Reading a minibinder interface on PRTRC system protein C

The target is bacterial PRTRC system protein C, or possibly one domain of it: MSEVVVQVMKREFRFGGKRLPDPNPKLGPEGVRGFYGTQYPELVNAVLEGPVIEGGVQVYRFATRVGKNG

The starting design is an 88-residue minibinder: NSMTNEEQLLLLIRRSFNIFFNLVDRFEATSSPSLAANLEARIDEAVERIFRLRELLRLVRAGQEPESMEEQIEELEKEVEEEEAKQQ

In silico complex, binder last:
């Protein structure tokens, strides 16, 4: 008998080199952006990339839209 | 008291994120099932509180403060103080 408990694959969110803990696995990735938005205002305009599966974990990344000149 | 409602909410949000990160760090560090369950419940409460604070902040910024704004801020501040006391 296979395991009947449905388990959601672990999610991990990253912003730059920082890991942002998943606040609620039922929250969509845009909800996660909103959750962190007051602490990290630059997330408002960040590009959400992913998910990419890394070692059995769904990894989402928030990347800045505008690079620095020079 | 010179702080506006917006300023109070921003401070409570910052304090609430500090609580959230501390709880998550402790949750990830423990192997005790009973402590993990307690921390998990408190993490959920911290997340919900952050969402409530963010909604109140949105309302303040939109000029749509509820009549109960100051009561809600007082209630949320008490919740934050109680958690901060536990984290010492």
């Amino acid at each position: 008998m296979s395991e009947v408990v449905v388990q959601v694959m672990k999610r991990e969110f990253r912003f730059g080199g920082k890991r942002l803990p998943d606040p609620n696995p039922k929250l969509g990735p845009e909800g996660v952006r909103g959750f962190y938005g007051t602490q990290y205002p630059e997330l408002v305009n960040a590009v959400l990339e992913g998910p990419v599966i890394e070692g059995g974990v769904q990894v989402y990344r928030f990347a800045t839209r505008v690079g620095k000149n020079g | 008291n010179s702080m506006t409602n917006e300023e109070q909410l921003l401070l409570l949000i910052r304090r609430s994120f500090n609580i959230f990160f501390n709880l998550v760090d402790r949750f990830e560090a423990t192997s005790s099932p009973s402590l993990a369950a307690n921390l998990e419940a408190r993490i959920d409460e911290a997340v919900e509180r952050i969402f409530r604070l963010r909604e109140l902040l949105r309302l303040v910024r939109a000029g749509q403060e509820p009549e109960s704004m100051e009561e809600q801020i007082e209630e949320l501040e008490k919740e934050v103080e109680e958690e901060e006391a536990k984290q010492q």

The site combines the target's helical residues G31, G34, F35, Y36, T38 and Q39 with L20 on a strand and P21, P23, L27 and Y40 in loops. The binder meets it with I13, F17, F20, F21, V24 and E28 from its first helix, and V47, I50, F51 and R54 from its second. All structures and binding effects here are computed, and only experiments could confirm them. Each mutant is made from and compared with the template, meaning the best design so far.

Which way does binding move with F17→L + E28→F? Sharply downward, in the prediction. In the template, binder F17 lies against target F35, Y36 and Q39, and binder E28 forms a salt bridge with target R19. The mutant gives up both a ring and a charge, and cannot be placed reliably on the target. Either mutation could be responsible, and neither is kept.

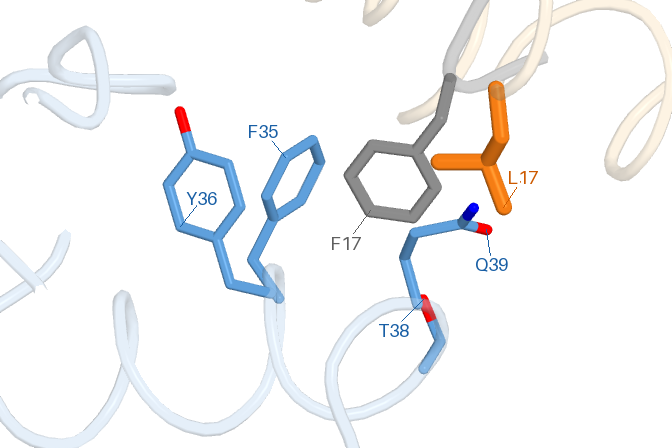
F17→L near target F35, Y36, T38 and Q39, with the old side chain gray, the new one orange and target residues blue. Here and below, any dashes link polar atoms that lie close in one sampled model; the text goes by what most predictions agree on, which may be fewer bonds.

Does E48→A compromise binding? No, predicted binding is intact. Neither glutamate nor alanine at this second-helix position makes lasting contact with the target, which probably explains the indifference. With nothing gained, the template keeps E48.

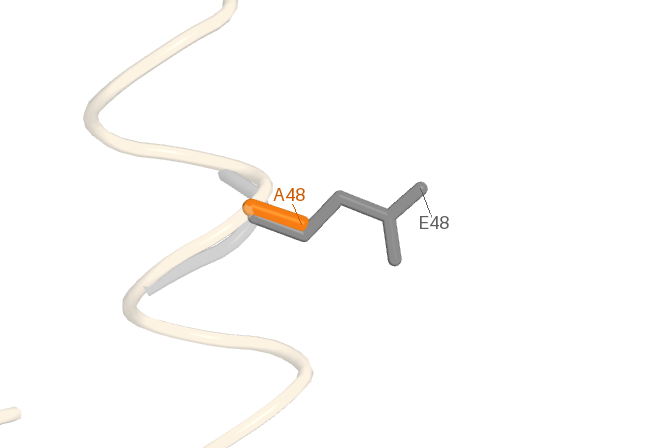
E48→A, with no target residue close enough to draw.

If you tried S34→A in the binder, what would you anticipate? Essentially no change is predicted. This second-helix residue also stays off the target, with or without its hydroxyl, so the serine remains.

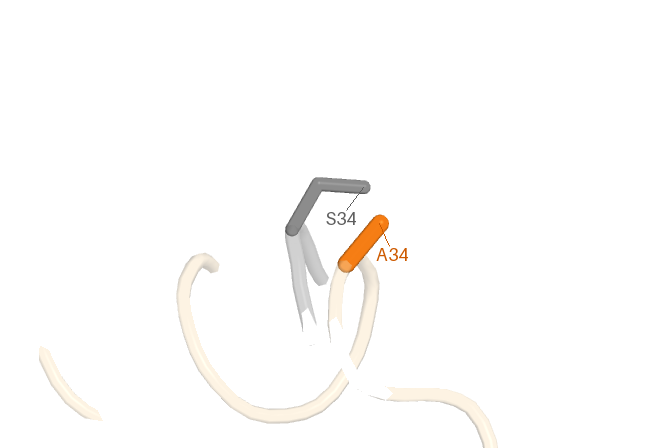
S34→A, with no target residue near enough to show.

Does F17→Y represent an improvement? No, it is a predicted regression. The tyrosine still touches target F35 and Q39, adds T38, and hydrogen-bonds to the backbone of F35, but it loses the phenylalanine's contact with Y36. The new bond apparently fails to repay the altered packing and the cost of taking a hydroxyl out of water. F17 stays.

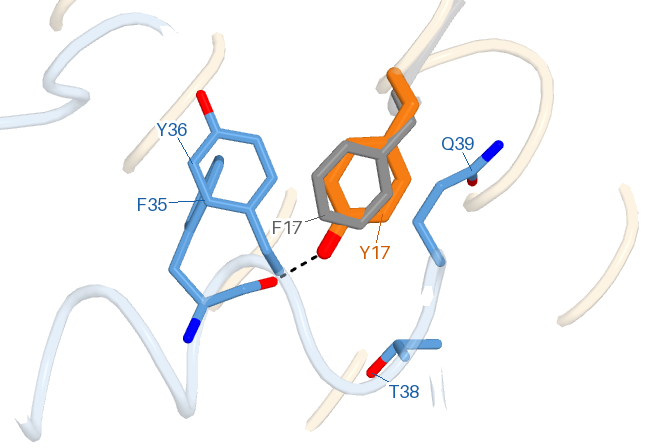
F17→Y beside target F35, Y36, T38 and Q39.

Would you expect F17→Q + R54→G to help the binder engage the target? No, it is predicted to hinder engagement severely. Glutamine puts a polar amide where a ring met target F35 and Y36. Glycine removes an arginine that rested on target G34 and T38 and hydrogen-bonded to the G34 backbone. No dependable bound arrangement emerges, the two effects cannot be separated, and the pair is dropped.

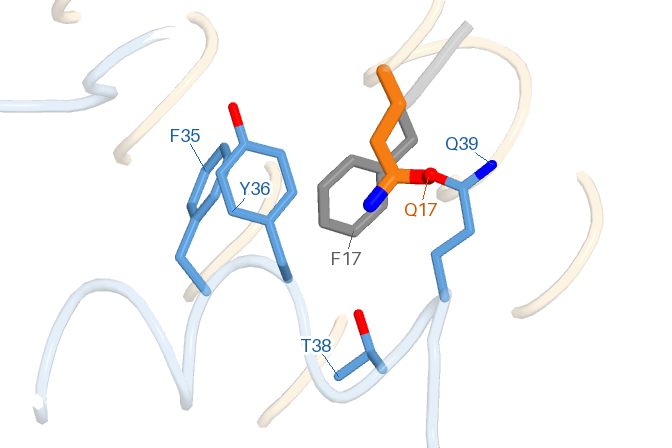
F17→Q with target F35, Y36, T38 and Q39.

In which direction does F17→R alone take binding? Computed binding deteriorates greatly, and the binder's position on the target becomes uncertain. A flexible, charged side chain seems a poor substitute for a nonpolar ring against target F35 and Y36. The template retains F17.

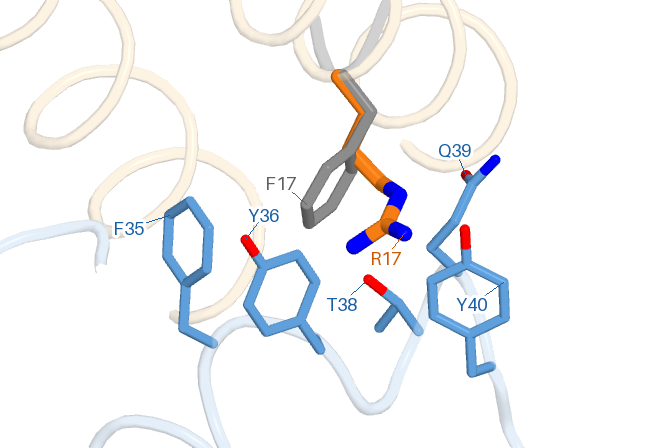
F17→R, laid onto the template's pose, near target F35, Y36, T38, Q39 and Y40.

Is binding compromised by F20→L? Yes, heavily, according to the model. Binder F20 spans target P21, P23, F35 and Y36, whereas leucine only grazes Y36. Other contacts shift too: binder F21 trades target P21 for Y40, binder F51 loses target L27, and binder R54 moves its hydrogen bond from target G34 to F35. Leucine is hydrophobic, but it probably lacks the broad, flat face that suits prolines and aromatic rings. F20 stays.

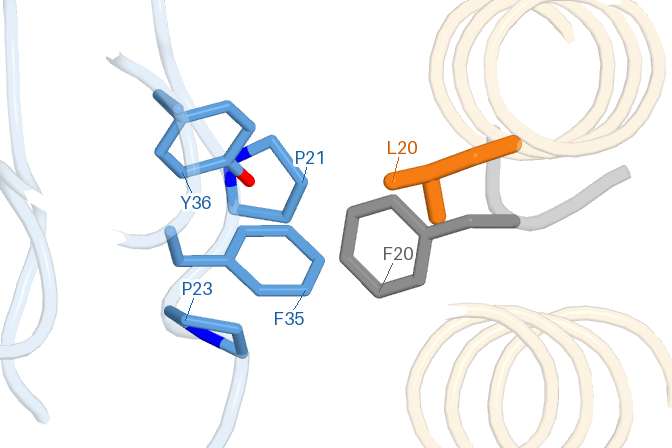
F20→L among target P21, P23, F35 and Y36.

What would you anticipate from R14→N + F21→L? A steep decline in predicted binding. Binder position 14 only brushes target Q39 with either side chain. Binder F21 sits against target P21 and Y36, while leucine manages just a faint touch on Y40, and binder R54 also loses its packing on target G34. The missing ring is the likelier cause, though this mutant does not isolate it. Both mutations are discarded.

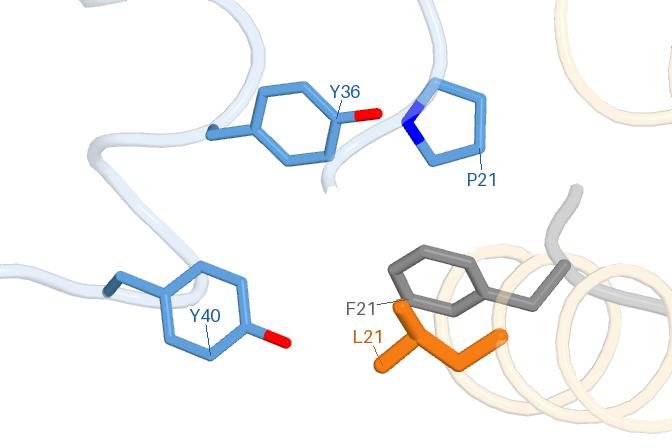
F21→L near target P21, Y36 and Y40.

Is V24→I + E28→Q an improvement? No, the model gives a regression. Isoleucine rests on target P21 just as valine does, while neutral glutamine loses the glutamate's salt bridge to target R19. The lost charge pair is a plausible reason, but the extra bulk at binder position 24 may also count. The template is unchanged.

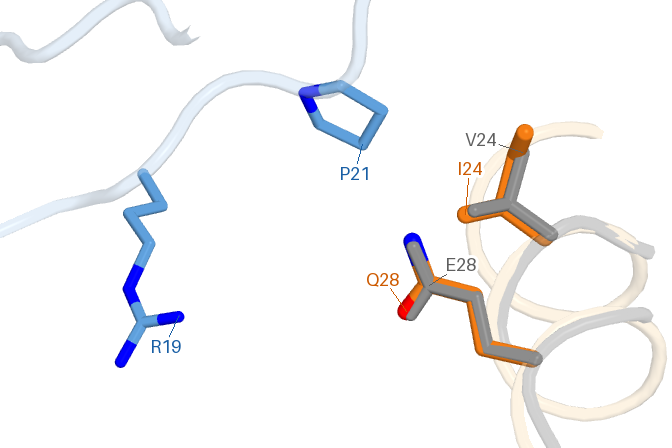
V24→I + E28→Q beside target R19 and P21.

Should I13→W + F51→I help engagement? No, computed engagement is far poorer. Binder I13 normally touches target T38, and binder F51 covers target L27 and F35. The mutant adds bulk at the first spot and removes a ring at the second, leaving no trustworthy placement from which to tell crowding from lost packing. Neither mutation is carried forward.

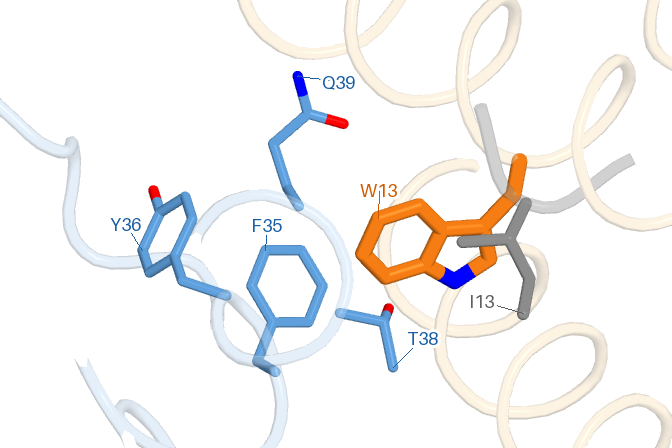
I13→W near target F35, Y36, T38 and Q39.

Which way does R54→T move binding? Upward: predicted binding improves. Arginine's hydrogen bond and packing at target G34 disappear, and threonine makes only light contact with target T38. These contacts do not explain the gain. Perhaps a long, charged side chain costs more to hold against the target helix than its hydrogen bond returns. This mutant becomes the template.

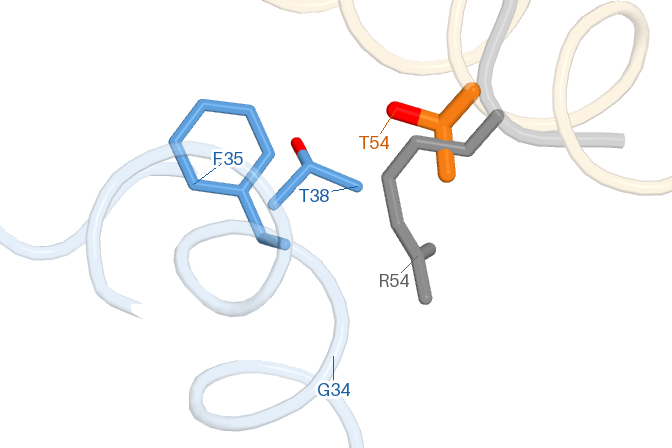
R54→T beside target G34, F35 and T38.

Does R14→Y + F20→K compromise binding? Yes, the predicted loss is large, and the model finds no convincing way to dock the mutant. Binder R14 has only a marginal contact with target Q39, but lysine replaces the ring lying among target P21, P23, F35 and Y36. Given the leucine result, position 20 is the main suspect, although tyrosine may contribute. The pair is set aside.

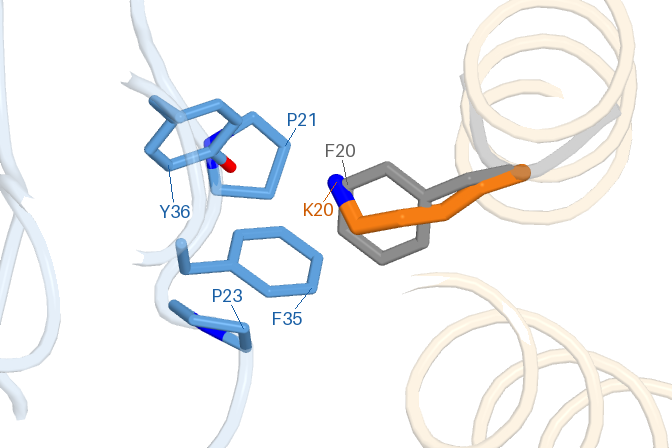
F20→K, laid onto the template's pose, among target P21, P23, F35 and Y36.

If you tried F21→Y, what would you expect? An improvement in modelled binding. In the current template, binder F21 touches target K18, P21 and Y36. Tyrosine gives up K18 but keeps P21 and Y36, and it both packs against and hydrogen-bonds to target Q39. The same substitution at binder position 17 costs the Y36 contact, whereas here the hydroxyl seems to find a partner with the ring still well seated. Y21 joins T54 in the template.

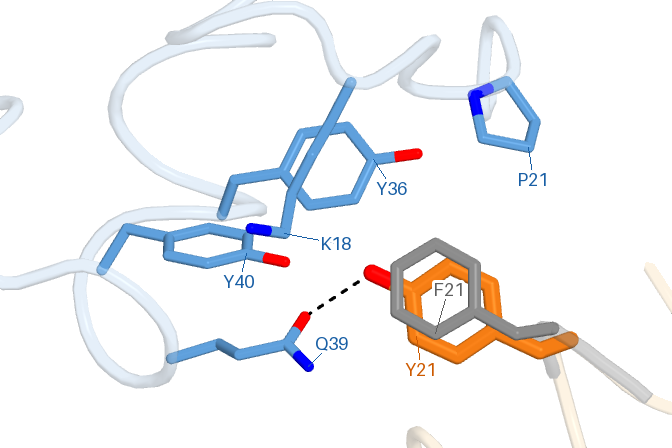
F21→Y with target K18, P21, Y36, Q39 and Y40.

Does I13→L + F20→W represent an improvement? No, it is a large predicted regression. Leucine still touches target T38, and tryptophan reaches the same target residues as phenylalanine. Neighboring binder Y21, however, loses target Y36 and Q39, including its hydrogen bond. The larger ring may displace its neighbor, though a role for leucine cannot be excluded. I13 and F20 stay.

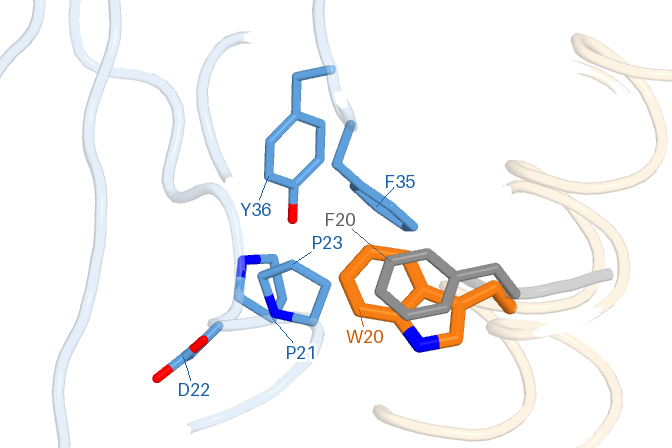
F20→W among target P21, D22, P23, F35 and Y36.

Would Y21→Q help the binder engage? No, it is expected to hinder engagement greatly. Glutamine can form hydrogen bonds, yet here it loses target Y36 and Q39 and scarcely reaches P21. The polar group at this position appears useful when a ring holds it in place and supplies the packing. Y21 is retained.

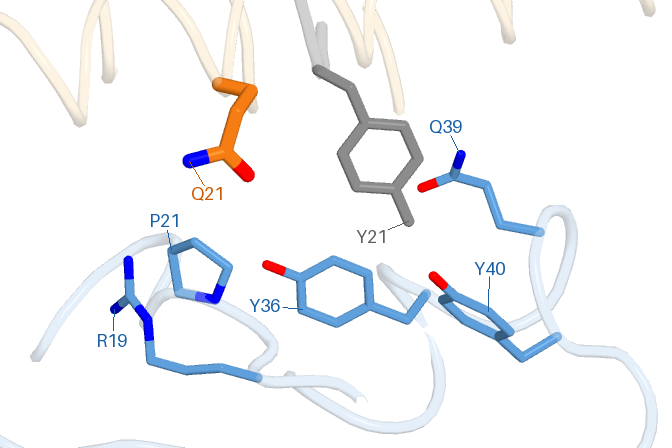
Y21→Q near target R19, P21, Y36, Q39 and Y40.

Where does Y21→F + V24→H take binding? Downward, by prediction. Phenylalanine keeps target P21 and Y36 but loses the packing and hydrogen bond at Q39. Histidine touches target P21 as valine does, and binder I13 slips off target T38. The decline fits the earlier advantage of tyrosine, though histidine's share is unknown. The template stands.

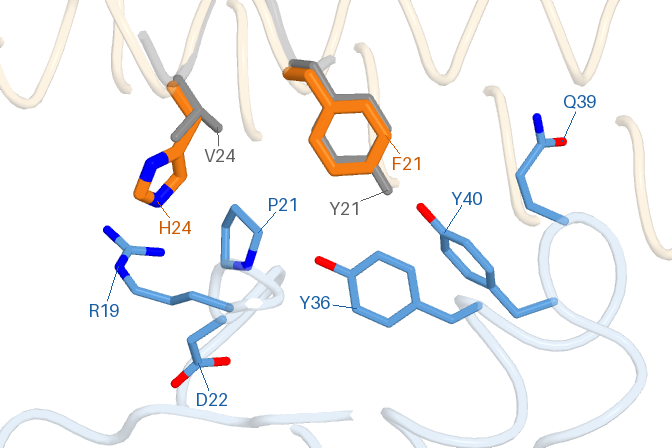
Y21→F + V24→H near target R19, P21, D22, Y36, Q39 and Y40.

Is binding compromised by A41→R + T54→G? It isn't; it is predicted to strengthen. Binder position 41 has no persistent target contact before or after. Threonine, which packs against target T38 in this template, gives way to a glycine that hardly meets it, while binder F17 and I50 both gain contact with T38. Removing the side chain may let the target helix settle closer, but an indirect effect of R41 remains possible. The result also suggests that the earlier F17→Q + R54→G mutant suffers mainly from its glutamine. Both new mutations enter the template.

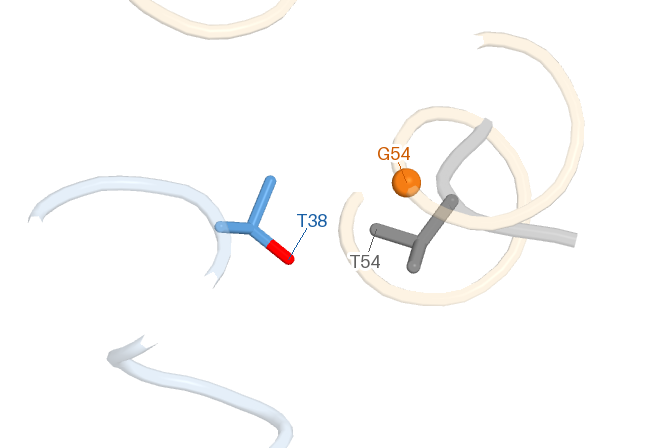
T54→G beside target T38.

What outcome would you anticipate for V47→I? A decline in computed binding. Both side chains sit against target P23 and F35, so the contacts offer no clear explanation. The extra carbon may crowd a space that valine already fills. V47 stays.

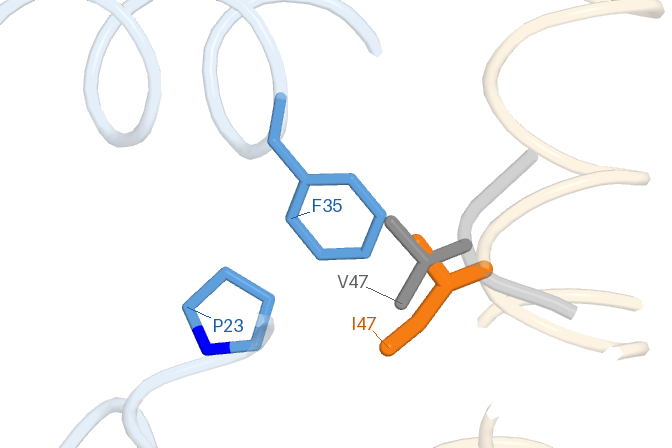
V47→I against target P23 and F35.

The best design overall carries F21→Y + A41→R + R54→G. It has a confidently modelled interface and is predicted to bind far better than the start: NSMTNEEQLLLLIRRSFNIFYNLVDRFEATSSPSLAANLERRIDEAVERIFRLGELLRLVRAGQEPESMEEQIEELEKEVEEEEAKQQ

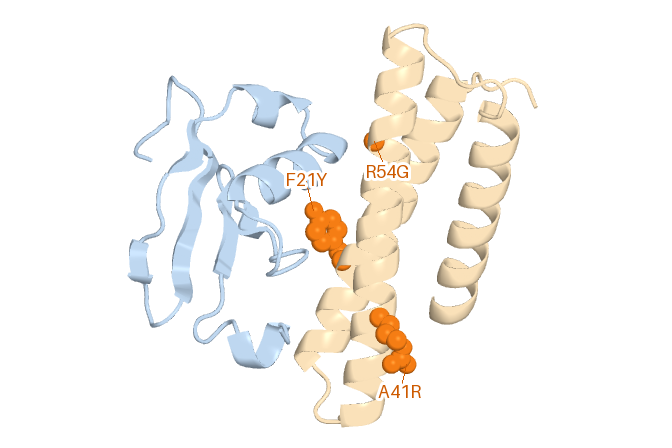
The final complex, with the target pale blue, the binder pale orange and the side chains that differ from the start as orange spheres.

On this target, the predictions favor an aromatic core on the binder's first helix. Phenylalanine suits position 17, against target F35, Y36, T38 and Q39, and position 20, against target P21, P23, F35 and Y36. Tyrosine suits position 21, where its ring covers target P21 and Y36 and it hydrogen-bonds to Q39. Around that core, the favored design keeps nonpolar side chains: I13 on target T38, V24 on P21, V47 on P23 and F35, I50 on F35 and T38, and F51 on L27 and F35. Of these, only V47 is varied alone.

The predictions also favor a small residue over arginine at binder position 54, and tentatively support keeping E28, while positions 34 and 48 tolerate alanine. They argue against replacing the core rings with aliphatic, polar or charged side chains, against a hydroxyl at position 17, and against extra bulk at position 47 and probably at 20.